Scientist: The surface our nanobody covers is a mostly helical patch, with a few adjoining loop residues, on a rhodanese-like domain-containing protein from Halobacteria.

The target is: MTVTEIDPDEVSPERVDIIDIRDTDDFREGHIPHAANIPLGDLEDVVDDRDWGDEVVVACYVGQTSKQAARLIDAYADDATVASMAGGYESWDGPLERPESRSPSSADDD

The starting binder is: QWQLVESGGGLVQAGGSLRLSCTASGFLSSAYYVGWYRQTAGNEREWVAFILARSFIDYADSVKGRFTISRDNAKNTVYLQMNSLKPEDTAVYYCATYSYGGGGEMSWGQGTPVTVSS

The two are predicted to dock like this:
Amino acid sequence: MTVTEIDPDEVSPERVDIIDIRDTDDFREGHIPHAANIPLGDLEDVVDDRDWGDEVVVACYVGQTSKQAARLIDAYADDATVASMAGGYESWDGPLERPESRSPSSADDD
Amino acid sequence: QWQLVESGGGLVQAGGSLRLSCTASGFLSSAYYVGWYRQTAGNEREWVAFILARSFIDYADSVKGRFTISRDNAKNTVYLQMNSLKPEDTAVYYCATYSYGGGGEMSWGQGTPVTVSS
Repeated sequence: MTVTEIDPDEVSPERVDIIDIRDTDDFREGHIPHAANIPLGDLEDVVDDRDWGDEVVVACYVGQTSKQAARLIDAYADDATVASMAGGYESWDGPLERPESRSPSSADDD
Repeated sequence: QWQLVESGGGLVQAGGSLRLSCTASGFLSSAYYVGWYRQTAGNEREWVAFILARSFIDYADSVKGRFTISRDNAKNTVYLQMNSLKPEDTAVYYCATYSYGGGGEMSWGQGTPVTVSS
């Protein structure tokens, strides 16, 4: 199955489930509004138990690994339309969110 | 930084088989993603197959049923068994990996050339 790609200009963050597969530190530096962060290394652990919406868009750094992540999600999300955002965050010109009061995570873990 | 080495490429007649290997200096067996790609002159790299940390596997439609990806954790190696090879499979084959802490970049090998003659 060929993975559907979507141009960043066509992504409507309020209307689709955005899955950000980047490392959490990069997600915290800025992410597409409403995006959920599920780093690629964690995705296999959660994909079977998550309620997927009707439309899912997967975003990574440059649009490469998001294609394979989309295949994984599509295998478990029978009725969802799953697409990979072409060009990833490098091609995103839309708004970005950041956590308002971000604490250093390494300091909290000590 | 990961260093990846592909091996097993060569010249083979159509209908033949080759097994490619991807071995890394890092912990390839613990990488979240290992993929095989191929590239012909003048074209972009084409994804061929991948295996994830928990062994979810998928293939490009053009190779399904002919190629098999597998992992040998004891040898820190990922394989691509290529059967029923066609001239269209002629390319340089690359393995690539992605893991936490890589800054979002995939690590690539130098590639191993495969030529399938008719």

How do they meet?

Colleague: The binder's CDR2 region lies against target Glu44, Gln68, Arg71, Leu72 and Ala75. CDR1 touches target Gly41 and Gln68, and CDR3 reaches target Tyr61 and Thr65. All structures and binding effects here are computed predictions, not measurements. Each design alters the best one so far, which we call the template.

Scientist: Take E105R, at a CDR3 glutamate with no steady target contact. Is it true that this design binds more poorly than the template?

Colleague: No, predicted binding is comparable, so the template stays. The arginine finds no lasting partner either, although binder Tyr100 now rests against target Asp23.

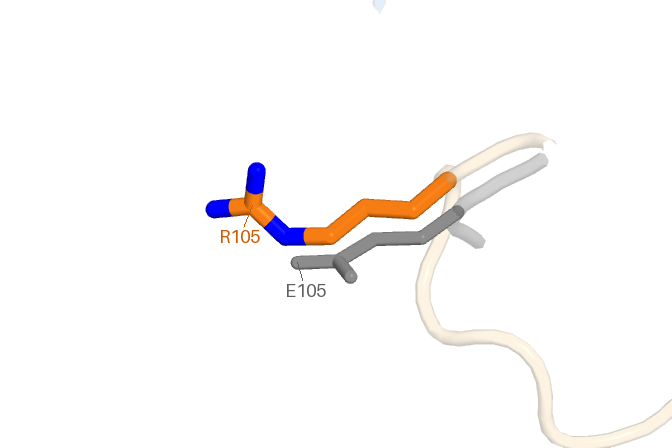
E105R, with the old side chain gray and the new one orange; target residues, blue in close-ups, are too distant to appear. Throughout, dashed lines are the polar contacts of just the one model drawn; the text follows the consensus of the predictions, so the two can differ.

Scientist: In F50Y, A53Y and G101K, the phenylalanine touches target Gln68 and Arg71, the alanine's backbone hydrogen-bonds to Glu44, and the glycine grazes Asp23. Would this bind less well?

Colleague: Yes, the prediction is weaker, and the changes are dropped. Binder Tyr50 touches target Gln68 and hydrogen-bonds to its backbone but loses Arg71, while the other two positions keep their contacts. That loss may matter, though no change is isolated.

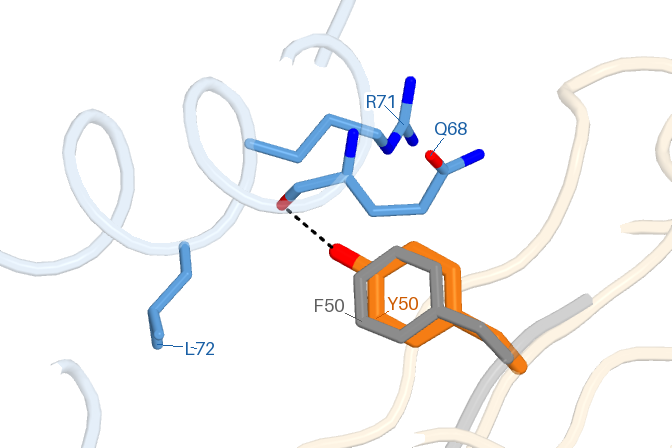
F50Y beside target Gln68, Arg71 and Leu72.

Scientist: Y33I and F50Q replace two rings on target Gln68, the second also on Arg71. Does the pair favor or disfavor binding?

Colleague: It strongly disfavors predicted binding and is discarded. The binder cannot be placed reliably, so there are no new contacts to interpret, and either change could be responsible.

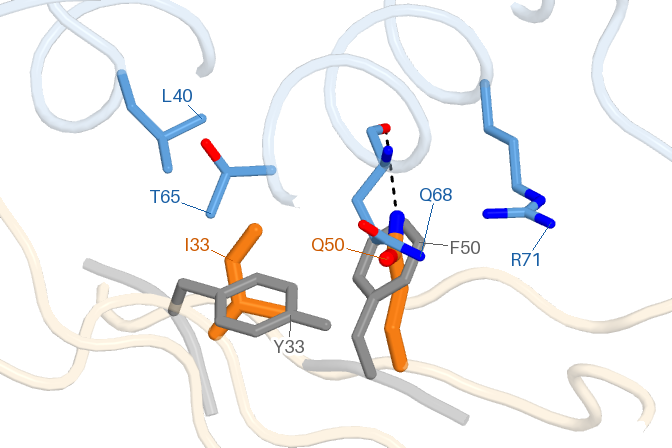
F50Q and Y33I with target Leu40, Thr65, Gln68 and Arg71.

Scientist: Y32F, Y33F and G104A alter tyrosines on target Gly41 and Gln68, respectively, and a glycine brushing Tyr61. Should I expect poorer binding?

Colleague: No, it is computed to be similar, and the template stands. Both rings keep their partners, binder Phe32 adds target Leu40, and binder Ala104 settles against target Tyr61. The two hydroxyls seem dispensable.

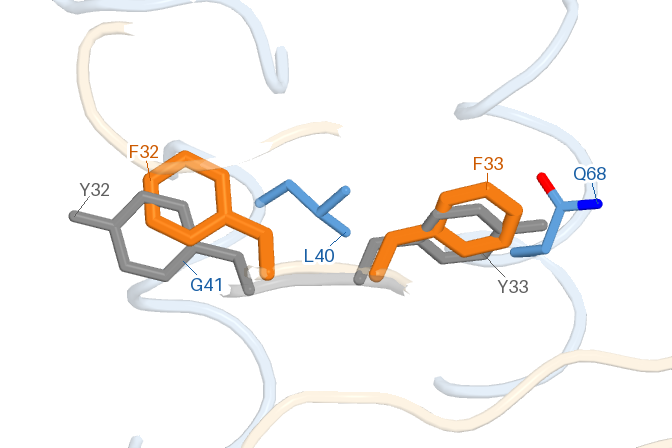
Y32F and Y33F with target Leu40, Gly41 and Gln68.

Scientist: Consider F50S, F56Y and Y59F. Binder Phe50 lies on target Gln68 and Arg71, binder Phe56 covers target Glu44, Arg71, Leu72 and Ala75, and binder Tyr59 skims Arg71. Would binding suffer?

Colleague: No, it is predicted to be about equal, leaving the template in place. The serine hardly reaches target Gln68, and the new tyrosine keeps only Leu72. However, binder Phe59's backbone bonds to target Arg71, and binder Tyr33 and Leu52 find new packing, which may offset the losses.

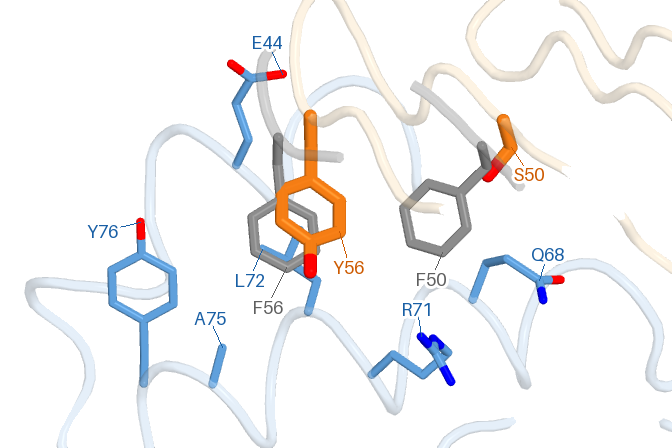
F56Y and F50S near target Glu44, Gln68, Arg71 and Leu72.

Scientist: G101A, G103R and M106F fall in CDR3. Both glycines graze target Asp23, the second also Tyr61, and the methionine brushes Gln64 and Thr65. How does this affect binding?

Colleague: It favors binding in the prediction and becomes the template. Binder Arg103 forms a salt bridge with target Asp26 and lies on Tyr61, while binder Phe106 packs against target Gln64 and Thr65. Binder Ala101 has no steady partner, but neighboring Tyr100 gains contacts with target Ile21, Asp23 and Leu40. Together, the changes probably seat a loosely engaged loop.

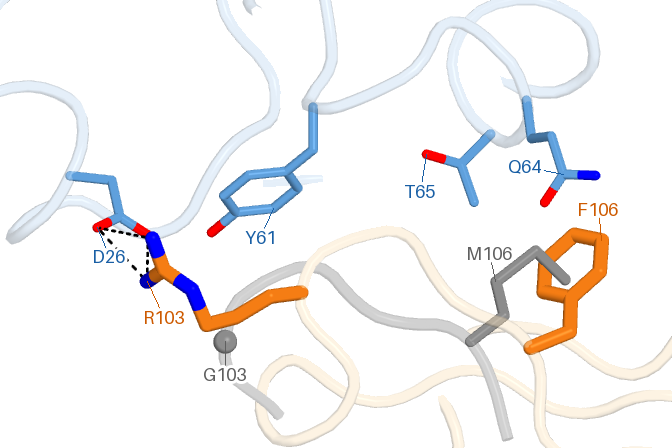
M106F and G103R with target Asp26, Tyr61, Gln64 and Thr65.

Scientist: In L52I and F56Y, both old residues touch target Glu44 and Leu72, and the phenylalanine also reaches Arg71, Ala75 and Tyr76. Is this design the poorer binder?

Colleague: Yes, as modelled, so it is set aside. The isoleucine shifts to target Leu40, Gln68 and Ala69, and the tyrosine retains only Leu72 and Ala75. Two backbone hydrogen bonds to target Glu44 disappear, suggesting that CDR2 sits differently.

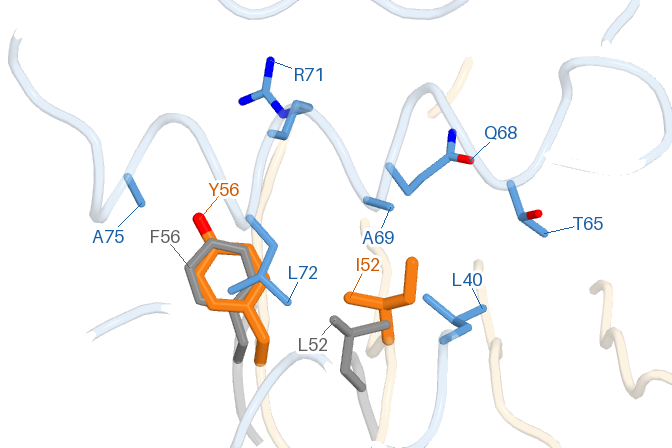
F56Y and L52I among target Leu40, Gln68, Ala69, Leu72 and Ala75.

Scientist: Y33I alone removes the CDR1 ring lying on target Gln68. Would that bind less well than the template?

Colleague: No, it is predicted to bind better, and it is kept. Binder Ile33 touches target Leu40, Thr65 and Gln68, and framework Tyr37 gains a hydrogen bond to that glutamine. A compact, branched side chain apparently fits this spot better. That casts suspicion on F50Q in the earlier pair.

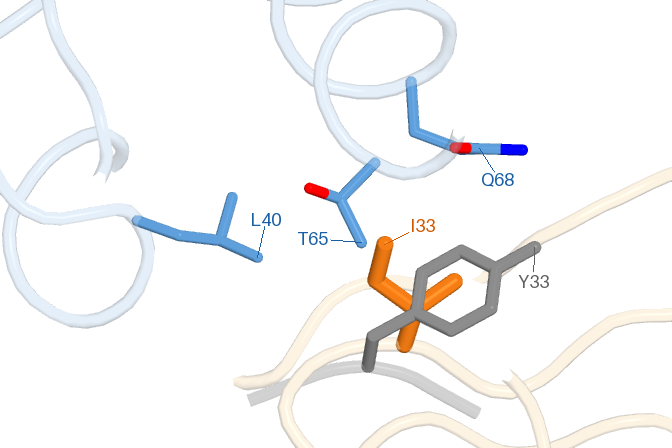
Y33I with target Leu40, Thr65 and Gln68.

Scientist: Y100R and E105R replace a tyrosine on target Asp23 and a glutamate without a steady partner. Do they help or hinder?

Colleague: They help predicted binding, and both join the template. Binder Arg100 makes a salt bridge with target Asp23, while binder Arg105 pairs with target Glu90 and touches Val62. Positive charge plausibly suits these acidic residues. E105R alone is neutral in the starting binder, so its new contacts may depend on the remodelled loop.

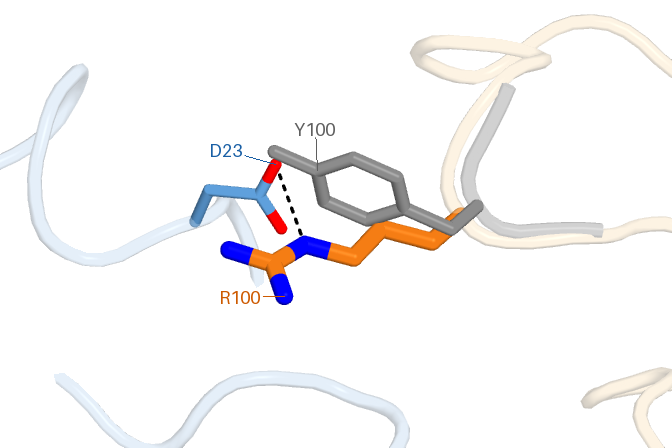
Y100R beside target Asp23.

Scientist: Y98V shrinks a CDR3 residue now resting on target Leu40 and Thr65. Is it true that binding weakens?

Colleague: No, computed binding is comparable, and the template keeps its tyrosine. Valine holds only target Thr65, while binder Phe106 gains a backbone hydrogen bond to target Gln64. A large ring appears unnecessary here.

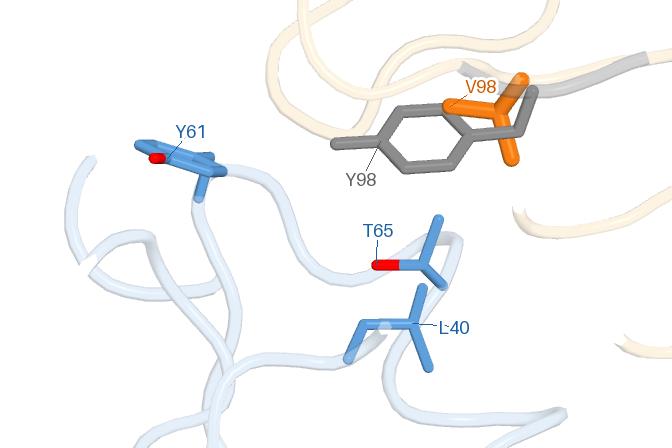
Y98V with target Leu40, Tyr61 and Thr65.

Scientist: In Y32G, F50M and R54Y, the tyrosine covers target Leu40 and Gly41, the phenylalanine covers Gln68 and Arg71, and the arginine touches Glu44 and pairs with Asp45. Would this bind less well?

Colleague: Yes, far less well by prediction, so none is kept. Binder Gly32 loses contact, Met50 keeps both partners, and Tyr54 touches both acids without a salt bridge. Binder Ile33 also loses target Thr65 and Gln68. Lost CDR1 packing and lost charge pairing could both contribute.

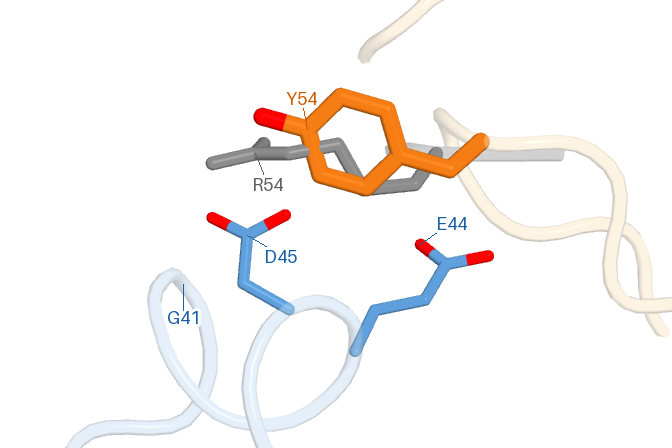
R54Y with target Gly41, Glu44 and Asp45.

Scientist: F56Q and R100H replace the ring on target Arg71, Leu72 and Ala75 and the arginine paired with Asp23. Which way does binding go?

Colleague: Sharply down in the prediction, and the template stays. No dependable binding arrangement emerges. Giving up a hydrophobic contact and a salt bridge together is a plausible cause, since histidine is mostly uncharged.

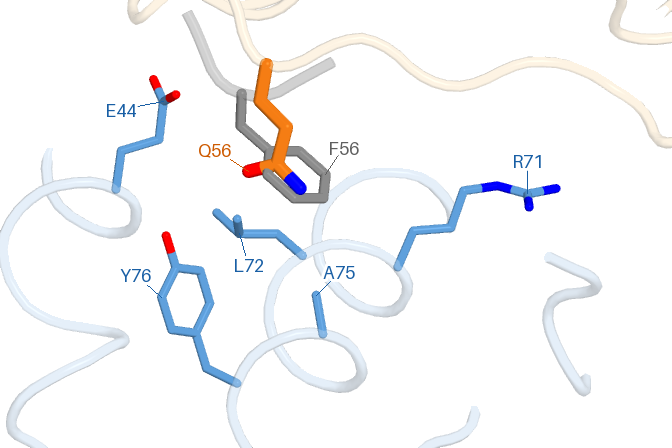
F56Q near target Glu44, Arg71, Leu72 and Ala75.

Scientist: F56M alone puts a flexible hydrophobic chain in place of that ring on target Arg71, Leu72 and Ala75. Is binding poorer?

Colleague: Yes, it is predicted to be much poorer, so phenylalanine stays. Methionine keeps the backbone bond but packs against target Glu44, Val47 and Tyr76 instead, and binder Asp58 loses its salt bridge to target Arg71. Hydrophobicity alone seems insufficient, and the ring's shape probably matters.

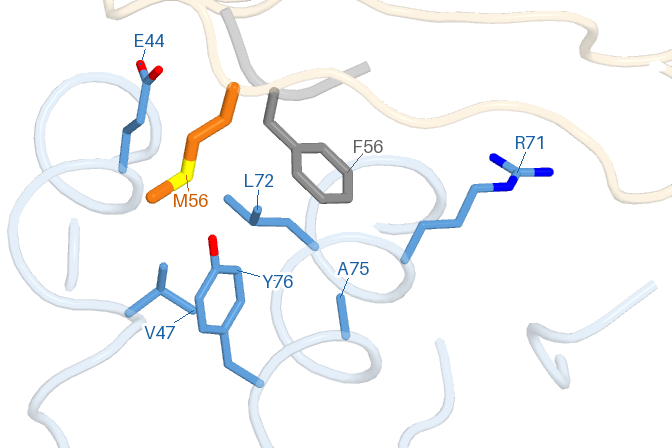
F56M with target Glu44, Val47, Arg71, Leu72, Ala75 and Tyr76.

Scientist: F50Q by itself replaces the ring across target Gln68 and Arg71. Would this design bind less well?

Colleague: Yes, modelled binding falls steeply, and the change is rejected. The glutamine touches and hydrogen-bonds to target Gln68 but leaves Arg71, and contacts around target Glu44 rearrange. A new hydrogen bond apparently cannot replace the ring's broad packing.

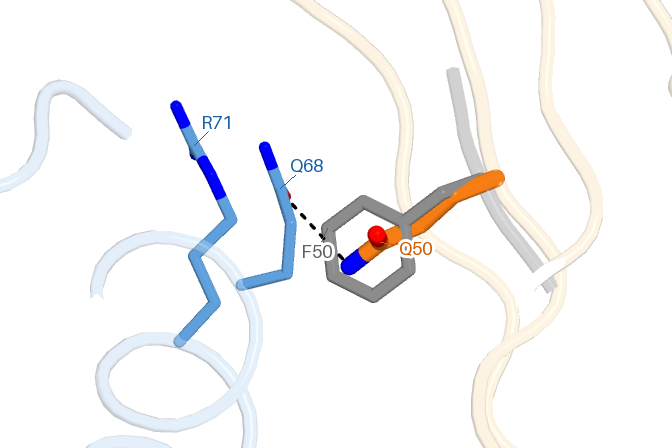
F50Q beside target Gln68 and Arg71.

Scientist: In S29G, A53G and Y98V, the CDR1 serine has no steady contact, the alanine's backbone bonds to target Glu44, and the tyrosine touches Leu40 and Thr65. Is the combination favorable or unfavorable?

Colleague: It is favorable for predicted binding and becomes the template. Binder Gly29 stays free, Gly53 only grazes target Glu44, and the valine keeps target Thr65. Binder Ser55 now hydrogen-bonds to Glu44, while binder Leu52 moves onto target Leu40 and Gln68. Glycine may let the loops settle, but no single change can take the credit.

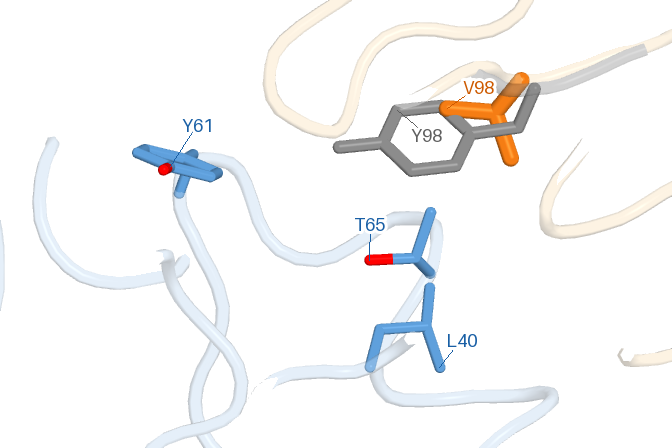
Y98V near target Leu40, Tyr61 and Thr65.

Scientist: L52I and D58Q alter the leucine on target Leu40, Gln68 and Leu72 and the aspartate paired with Arg71. Is it true that this binds more poorly?

Colleague: Yes, that is the prediction, so neither is adopted. The isoleucine loses target Leu40, and the neutral glutamine scarcely reaches Arg71. The missing salt bridge is a likely cost, though the altered branching may contribute.

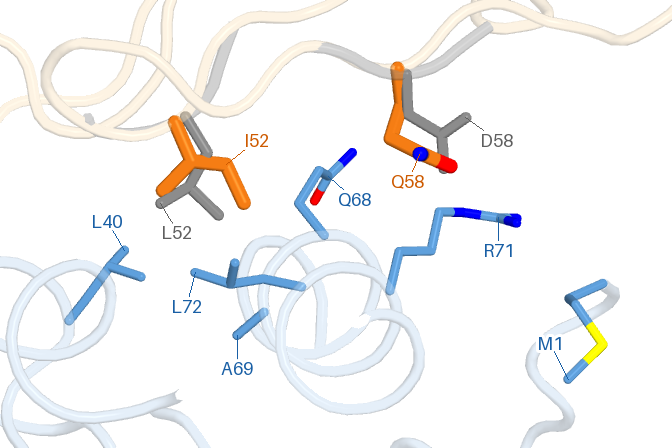
L52I and D58Q with target Leu40, Gln68, Arg71 and Leu72.

Scientist: G29E and A101D add acids at two binder positions without steady target contacts. Would binding be weaker?

Colleague: Yes, it is computed to be weaker, and the template is unchanged. Neither acid finds a partner, so contacts do not explain this. Longer-range repulsion from the acidic target is one possibility.

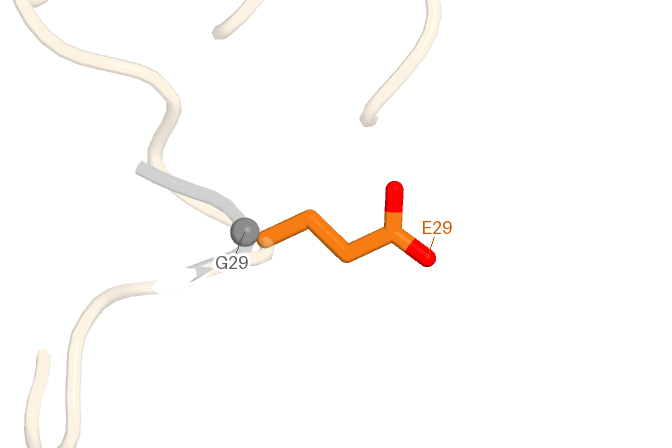
G29E, with no target residue near enough to draw.

Scientist: In F50V, F56Y and V98I, the first ring touches target Gln68 and Arg71, the second Arg71, Leu72 and Ala75, and the valine Thr65. Do these favor or disfavor binding?

Colleague: They heavily disfavor predicted binding and are dropped. The isoleucine keeps target Thr65, but the new valine packs only against Gln68 and the tyrosine only against Leu72. Binder Tyr37 also loses its hydrogen bond. Uncovering target Arg71 without compensating contacts probably contributes.

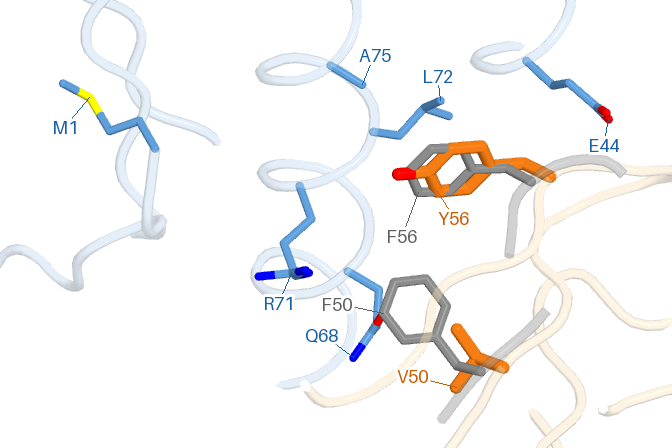
F56Y and F50V with target Gln68, Arg71, Leu72 and Ala75.

Scientist: Which design is best overall?

Colleague: The one carrying S29G, Y33I, A53G, Y98V, Y100R, G101A, G103R, E105R and M106F. It is predicted to bind far better than the starting binder, with a confidently modelled interface.

Its sequence is: QWQLVESGGGLVQAGGSLRLSCTASGFLGSAYIVGWYRQTAGNEREWVAFILGRSFIDYADSVKGRFTISRDNAKNTVYLQMNSLKPEDTAVYYCATVSRAGRGRFSWGQGTPVTVSS

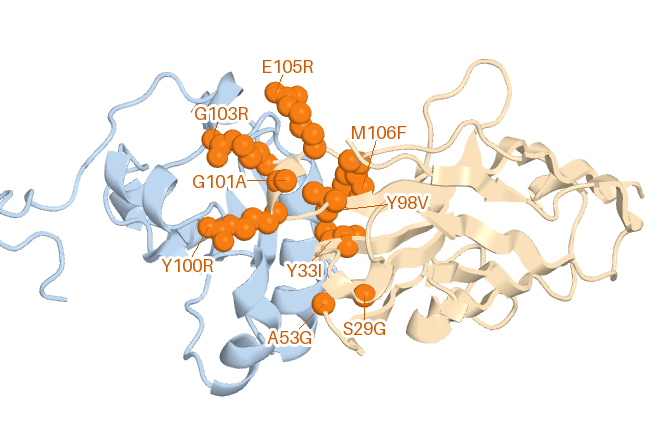
The whole final complex, with the target pale blue, the binder pale orange and side chains that differ from the start as orange spheres.

Scientist: What does this target want from a binder?

Colleague: The predictions favor a hydrophobic center on its helices. Binder Phe50 and Phe56 cover target Gln68, Arg71, Leu72 and Ala75, while binder Ile33 and Leu52 supply aliphatic packing around target Leu40 and Gln68. Binder position 32 accepts tyrosine or phenylalanine, and valine is enough at 98.

Around that center, they favor complementary charges. Binder Arg54, Arg100, Arg103 and Arg105 pair with target Asp45, Asp23, Asp26 and Glu90, respectively, and binder Asp58 pairs with target Arg71. Binder Phe106 adds packing on target Gln64 and Gln68. Most of these preferences come from grouped changes, so their individual worth is uncertain.

The clearest things to avoid are glutamine at binder position 50 and methionine at 56, each predicted to be very costly alone. Replacing either phenylalanine is tolerated in just one combination, where other contacts appear. More tentatively, the predictions argue against removing the salt bridges, putting isoleucine at 52, or adding acids to the binder's loops with no positive partner to meet.